Designing a nanobody against a bacterial PIN domain-containing protein

The target is a PIN domain-containing protein from bacteria.

Target sequence: MRLLLDTHFAFWWQTGDPRVTDEVRHLVEAAGEVLVSRVSLWELTIKAGLGKIRIDLPVFAEQVEAMGFAWLPIENAHILKLADLPAFDDHRDPFDRLLVTQSLSEPLILLTVDRKLARYGSTIRVI

Starting nanobody, numbered sequentially along the chain: QVQLQESGGGLVQAGGSLRLSCTTSGFTSSNYSLSWFRQAPGEEREFVGAITWSGSSTYYADSVKGRFTISRDNAKNTFYLQMNSLKTEDTAVYYCAASRNRNFVSEDELFYAYWGQGTQVTVSS

Predicted complex (target, then binder):
Amino acid sequence: MRLLLDTHFAFWWQTGDPRVTDEVRHLVEAAGEVLVSRVSLWELTIKAGLGKIRIDLPVFAEQVEAMGFAWLPIENAHILKLADLPAFDDHRDPFDRLLVTQSLSEPLILLTVDRKLARYGSTIRVI
Amino acid sequence: QVQLQESGGGLVQAGGSLRLSCTTSGFTSSNYSLSWFRQAPGEEREFVGAITWSGSSTYYADSVKGRFTISRDNAKNTFYLQMNSLKTEDTAVYYCAASRNRNFVSEDELFYAYWGQGTQVTVSS
Repeated sequence: MRLLLDTHFAFWWQTGDPRVTDEVRHLVEAAGEVLVSRVSLWELTIKAGLGKIRIDLPVFAEQVEAMGFAWLPIENAHILKLADLPAFDDHRDPFDRLLVTQSLSEPLILLTVDRKLARYGSTIRVI
Repeated sequence: QVQLQESGGGLVQAGGSLRLSCTTSGFTSSNYSLSWFRQAPGEEREFVGAITWSGSSTYYADSVKGRFTISRDNAKNTFYLQMNSLKTEDTAVYYCAASRNRNFVSEDELFYAYWGQGTQVTVSS
């Protein structure tokens, strides 16, 4: 099983958030590959520049690899898939939409804390 | 075993002041950040303001800037929201939230692991 983590889940993992249950932790630890997208780092950098978040970005990035996760690069296929992705009035976040297209395109199982993403397809696993 | 407890809510007339407190327990040190959020009936929870672990940095939503002040007393494990010049639109349940990332602040509630049960603030005209 190959997993893609959303931005909130990657942060929860790094901070020992109790919402990462033993069941979810086992799923991640048993996976053959666990990926964090460059999209997540880009999102955090943009939001930090806008003053919407304050976070030590170099530390966040270093912890991805230190915890045994790999980076998923952004490819043309991920970006081009956005043109086919349905639009919803209550979900417009461009970073989440790109994570979804990465999940659909690779494919990867996207572990997400956002229930609104479930409607995009069968590769989306809400936790 | 981390717990957050809000107190100090109540009824106040518009133009008045109110001070909310959030007492924390179960952290092994003061190395955590705190935020205030609020939720009016029928609305989504919205960010009010935050303070980092040392108290050196604060952040406020535009709707409360200049009226609300956040402070913390690490010796008492207590975090304060001083609300002045209150308006009827400030009526909401107020929640404190915490992150073990001591310098972390976000307007996005989903990043915060620990939450209090909330305290009601009602501002009458």

All structures and binding outcomes here are computed predictions, and none has been measured in an experiment.

1. What happens when the starting nanobody, the first parent, takes S99M and L110G in its CDR3 loop? The mutant ranks far lower and is set aside. In the parent, S99 only grazes the target's F11, while L110 rests against the target's H8 and hydrogen bonds through its backbone to W12 and R19. The mutant cannot be placed reliably on the target. Glycine may cost packing and loosen the loop, or methionine may be too long for its site, but the two effects cannot be separated.

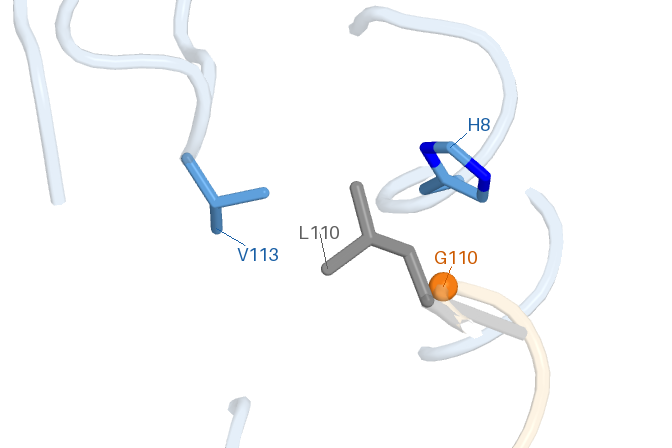
L110G is shown near target H8 and V113, with the old side chain in gray, the new residue in orange and the target's residues in blue. Only one of the repeated predictions is pictured each time, with dashes for its possible hydrogen bonds; the text follows the consensus of the predictions, so the two can differ.

2. How does R100N, also in CDR3, fare on its own? It is predicted to be beneficial, and this mutant becomes the parent. The arginine only brushes the target's T15, and the smaller, uncharged asparagine makes similarly faint contact with T15 and G16. Next door, the binder's N101 stops packing against target F11. These contacts do not explain the gain.

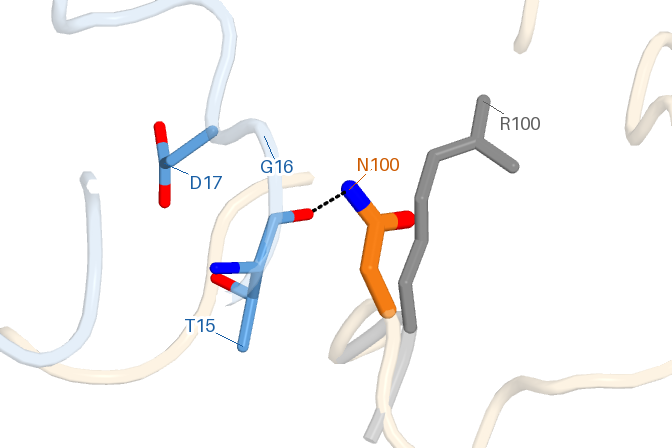
R100N is shown beside target T15, G16 and D17.

3. What does F111T do, further along the same loop? The predicted effect is strongly negative, so the parent stays. The binder's F111 lays its ring against H8 and F11 on a target helix and I53 on a target loop. With threonine, no dependable binding arrangement emerges. A short, partly polar side chain probably cannot span the space between these parts of the target.

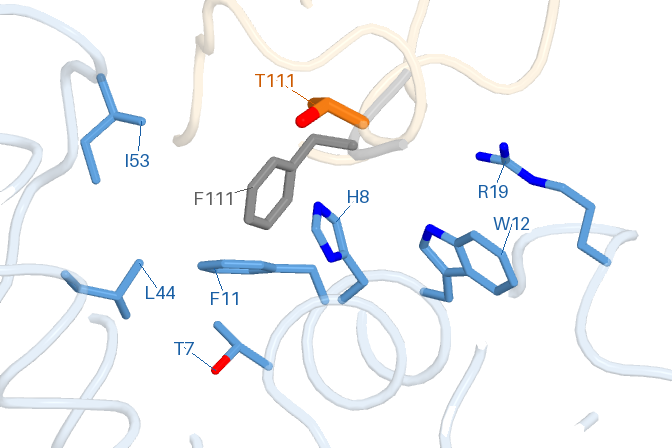
F111T is shown among target T7, H8, F11, W12, R19, L44 and I53.

4. And what if the change is F111A? This mutant is expected to be a much weaker binder than the parent and is dropped. Alanine offers only a methyl group where the ring met target H8, F11 and I53, and the modelled complex is again uncertain. Since alanine is nonpolar, the problem it shares with threonine is likely the missing ring.

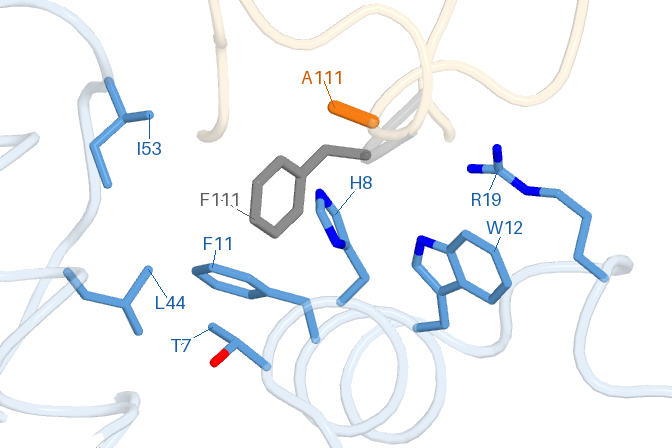
F111A is shown among target T7, H8, F11, W12, R19, L44 and I53.

5. What comes of pairing G55D in CDR2 with F104T in CDR3? The mutant ranks higher, and both changes are carried forward. The binder's G55 has no lasting contact with the target, whereas D55 forms a salt bridge with the positively charged target residue R54. The binder's T52 now packs against that arginine too. At position 104, threonine keeps the phenylalanine's contacts with target F11, I53 and I55, so a ring appears unnecessary there. The salt bridge is a plausible source of the gain, although neither change is tested alone.

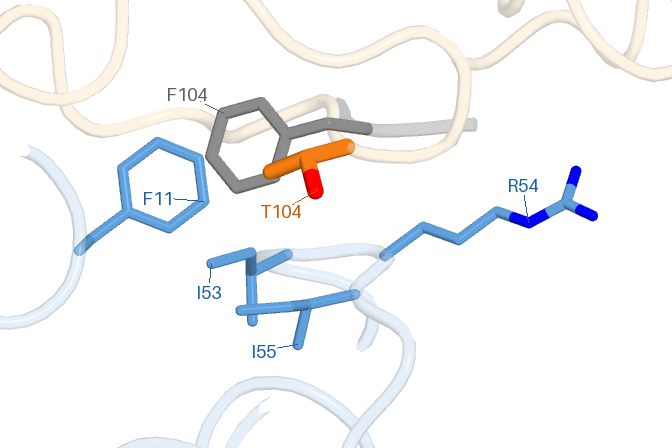
F104T is shown with target F11, I53, R54 and I55.

6. Where do S99I and E107V together take the design? Their predicted effect is positive, making this the new parent. Where S99 hardly reaches target F11, I99 packs against it, a natural match between a hydrophobic side chain and an aromatic ring. The binder's V107 does what E107 did, lying against target K52 and sharing a backbone-to-backbone hydrogen bond with it. The contacts point toward position 99, though this pair alone cannot settle the credit.

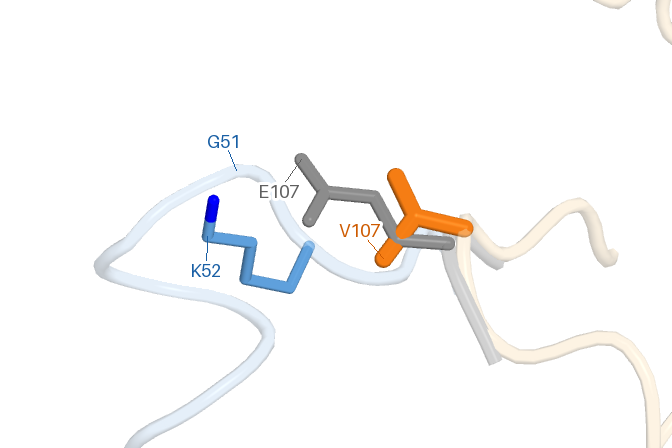
E107V is shown next to target G51 and K52.

7. How do N100S and F111Y compare with the parent? Together they are predicted to be neutral, and the parent is kept. The binder's S100 skims target T15 and loses the faint contact with G16. Y111 sits against target H8, F11 and I53 just as phenylalanine does. Set beside the threonine and alanine results, this suggests that the site needs a large aromatic ring and has room for an added hydroxyl.

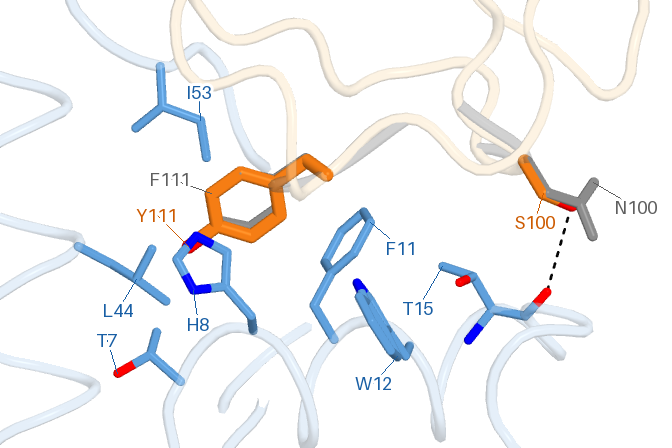
F111Y and N100S are shown with target T7, H8, F11, W12, T15, L44 and I53.

8. What about N100P with L110T? The mutant ranks about level with the parent and is not adopted. Proline, like asparagine, makes only glancing contact with target T15. T110 preserves the leucine's packing against target H8 and its backbone hydrogen bonds to W12 and R19, although the binder's D108 no longer packs against H8. Leucine itself seems dispensable, perhaps because the backbone does much of the work at this position.

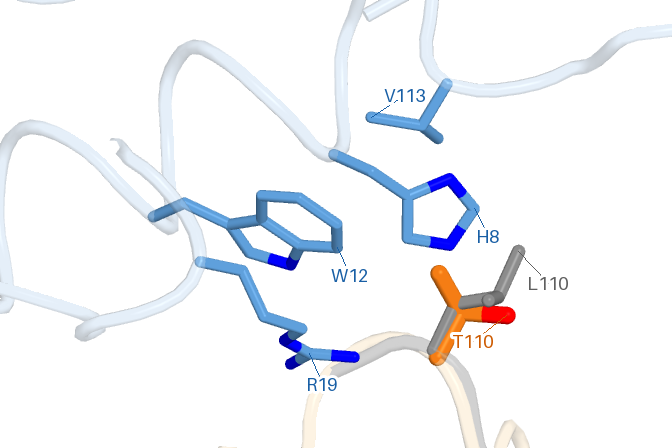
L110T is shown with target H8, W12, R19 and V113.

9. What happens when V107E restores the starting glutamate? The predicted effect is negligible, so the parent keeps V107. Either residue packs against target K52 and makes the same main-chain hydrogen bond, though in the mutant the binder's S106 loses its own bond to the K52 backbone. No salt bridge appears, despite the opposite charges of glutamate and lysine. Because undoing E107V makes so little difference, S99I probably accounts for the gain in mutant 6.

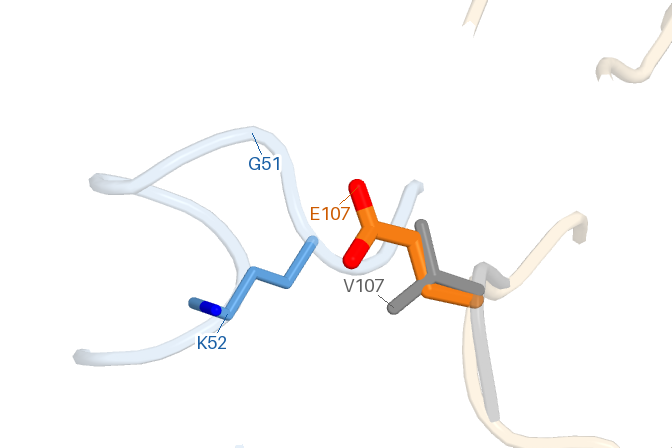
V107E is shown next to target G51 and K52.

10. How does the design respond to S106F? The mutant is expected to be a weaker binder, and serine stays. The binder's S106 hydrogen bonds to the backbone of target K52 and nestles against I53. Phenylalanine gives up that bond and reaches target F11, L44, I53 and I55, but its neighbours lose contacts: T104 comes away from I53, and V107 loses both its packing and its backbone bond with K52. The bulky ring seems to displace this stretch of CDR3, costing more than the new hydrophobic contact returns.

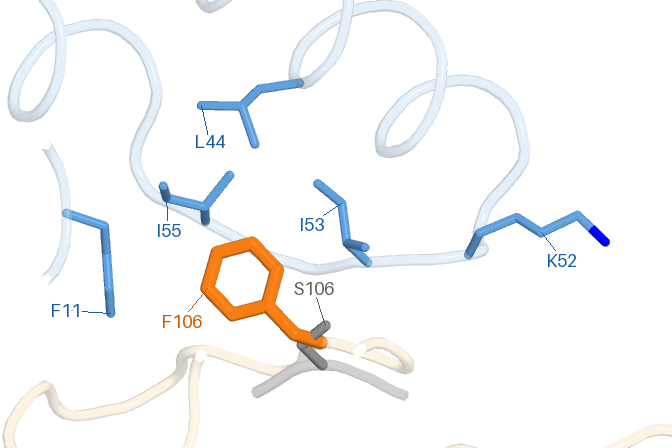
S106F is shown among target F11, L44, K52, I53 and I55.

11. What is the result of combining N100R and Y112F? The pair is predicted to be deleterious and is not kept. Unlike the lightly touching asparagine, R100 hydrogen bonds to the backbone of target T15 and G16 and packs against G16. F112 retains the tyrosine's backbone bond to target R19, while the binder's T104 loses contact with target I55. The result agrees with mutant 2 in disfavoring arginine at 100, though Y112F may contribute. Added hydrogen bonds do not guarantee a better prediction.

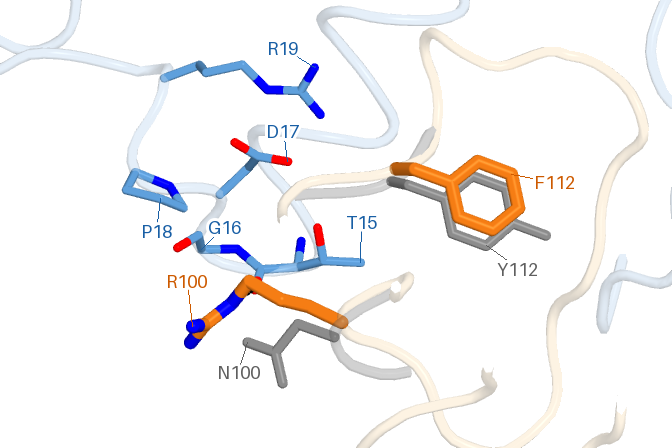
N100R and Y112F are shown with target T15, G16, D17, P18 and R19.

12. Back in CDR2, what does T52D do? It is predicted to be neutral, leaving the parent in place. The binder's T52 packs against target R54, and D52 forms a salt bridge with it instead. At the same time, the binder's D55 loses its salt bridge to R54 and S57 loses its hydrogen bond to it. The arginine appears simply to trade partners, which would explain the lack of a net gain.

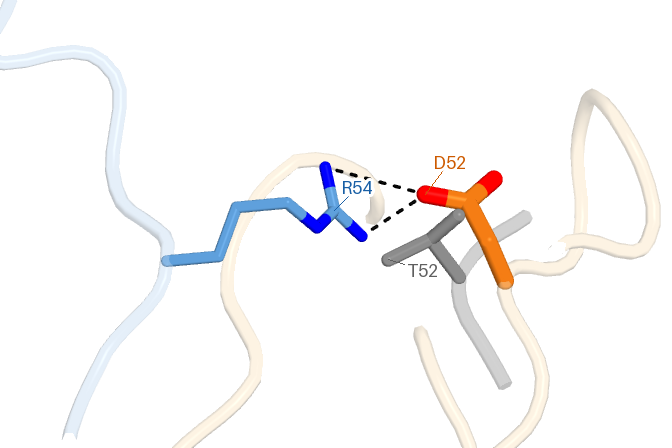
T52D is shown beside target R54.

13. How does a mutant with D108G and Y114D in CDR3 rank? It ranks far lower than the parent, and both changes are discarded. The binder's D108 hydrogen bonds to target H8 and packs against it, while Y114 lies against target P18, a common pairing of aromatic and proline rings. Neither replacement holds any lasting contact with the target. Losing both attachments likely explains the large drop, but the share of each is unknown.

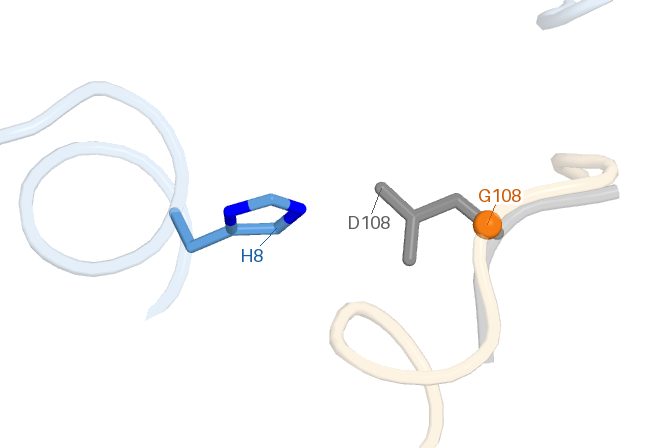
D108G is shown beside target H8.

14. What follows from D55E together with D108N? The predicted effect is negative, so both aspartates remain. The binder's E55 has the same charge as D55 on a longer side chain, yet the salt bridge with target R54 disappears, as does T52's packing there. N108 still hydrogen bonds to target H8 but no longer packs against it. Length may matter at 55 and charge at 108, though either change could be responsible for the decline.

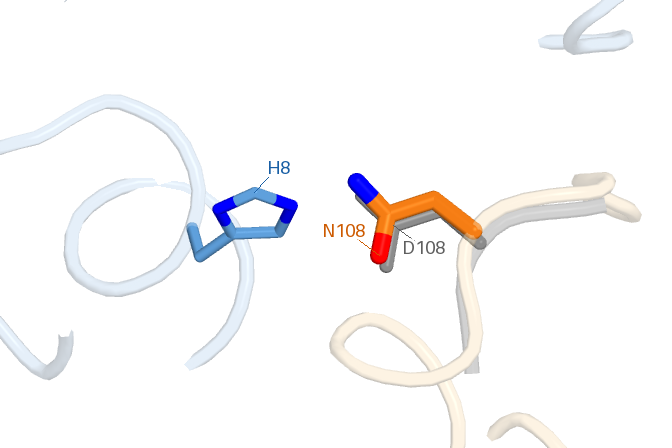
D108N is shown beside target H8.

15. What do S106L and F111I do in combination? They are predicted to be strongly deleterious, and the parent stands. In the parent, S106 bonds to the backbone of target K52 and touches I53, while F111 spans target H8, F11 and I53. The mutant has no trustworthy placement from which to read new contacts. Earlier mutants cast suspicion on both added bulk at 106 and loss of the ring at 111, so neither takes the blame alone.

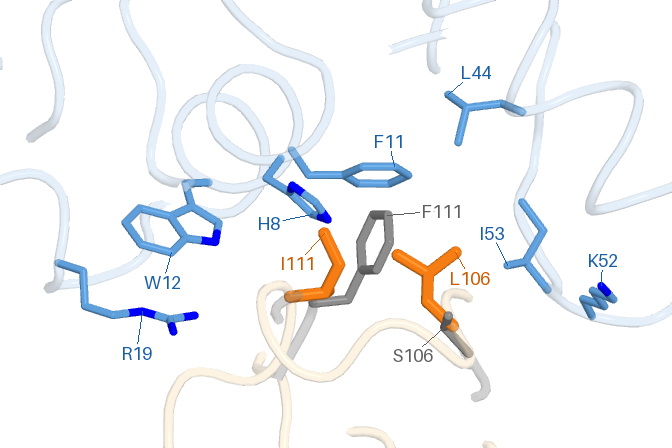
F111I and S106L are shown with target H8, F11, W12, R19, L44, K52 and I53.

The best design overall is mutant 6, which carries G55D, S99I, R100N, F104T and E107V. It ranks far higher than the starting nanobody, and its interface is predicted with confidence.

Final sequence: QVQLQESGGGLVQAGGSLRLSCTTSGFTSSNYSLSWFRQAPGEEREFVGAITWSDSSTYYADSVKGRFTISRDNAKNTFYLQMNSLKTEDTAVYYCAAINNRNTVSVDELFYAYWGQGTQVTVSS

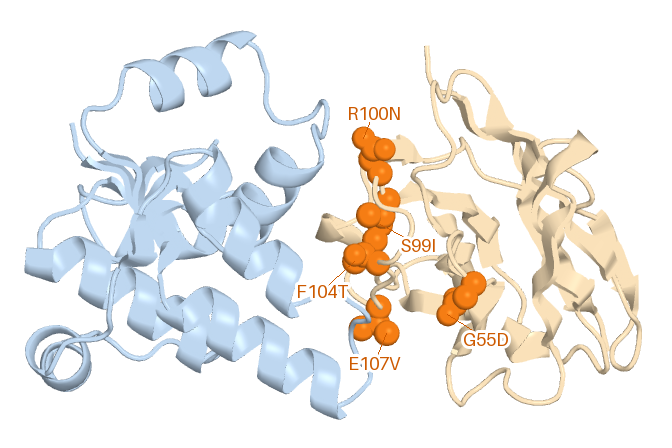
The whole final complex is shown with the target in pale blue, the binder in pale orange and the side chains that differ from the start as orange spheres.

The predictions favor a binder whose CDR3 covers the target's H8, F11 and I53, with an aromatic residue, phenylalanine or tyrosine, at binder position 111. They also favor hydrophobic isoleucine at 99 against target F11, while threonine suffices at 104. A small, hydrogen-bonding serine at 106 suits the stretch where binder residues 105 and 107 pair with the backbone of target R54 and K52. Position 107 accepts valine or glutamate, and 110 accepts leucine or threonine.

On the evidence of paired changes, the predictions also favor keeping the binder's D108 against target H8, Y114 against target P18, and D55 against target R54, which the binder's T52, S57 and Y59 also contact. A further acid at 52 adds nothing. They disfavor small residues at 111, a bulky ring at 106 and arginine at 100, where asparagine, serine and proline all appear acceptable. Glycine at 108 or 110 is also best avoided, though each is seen only alongside another change.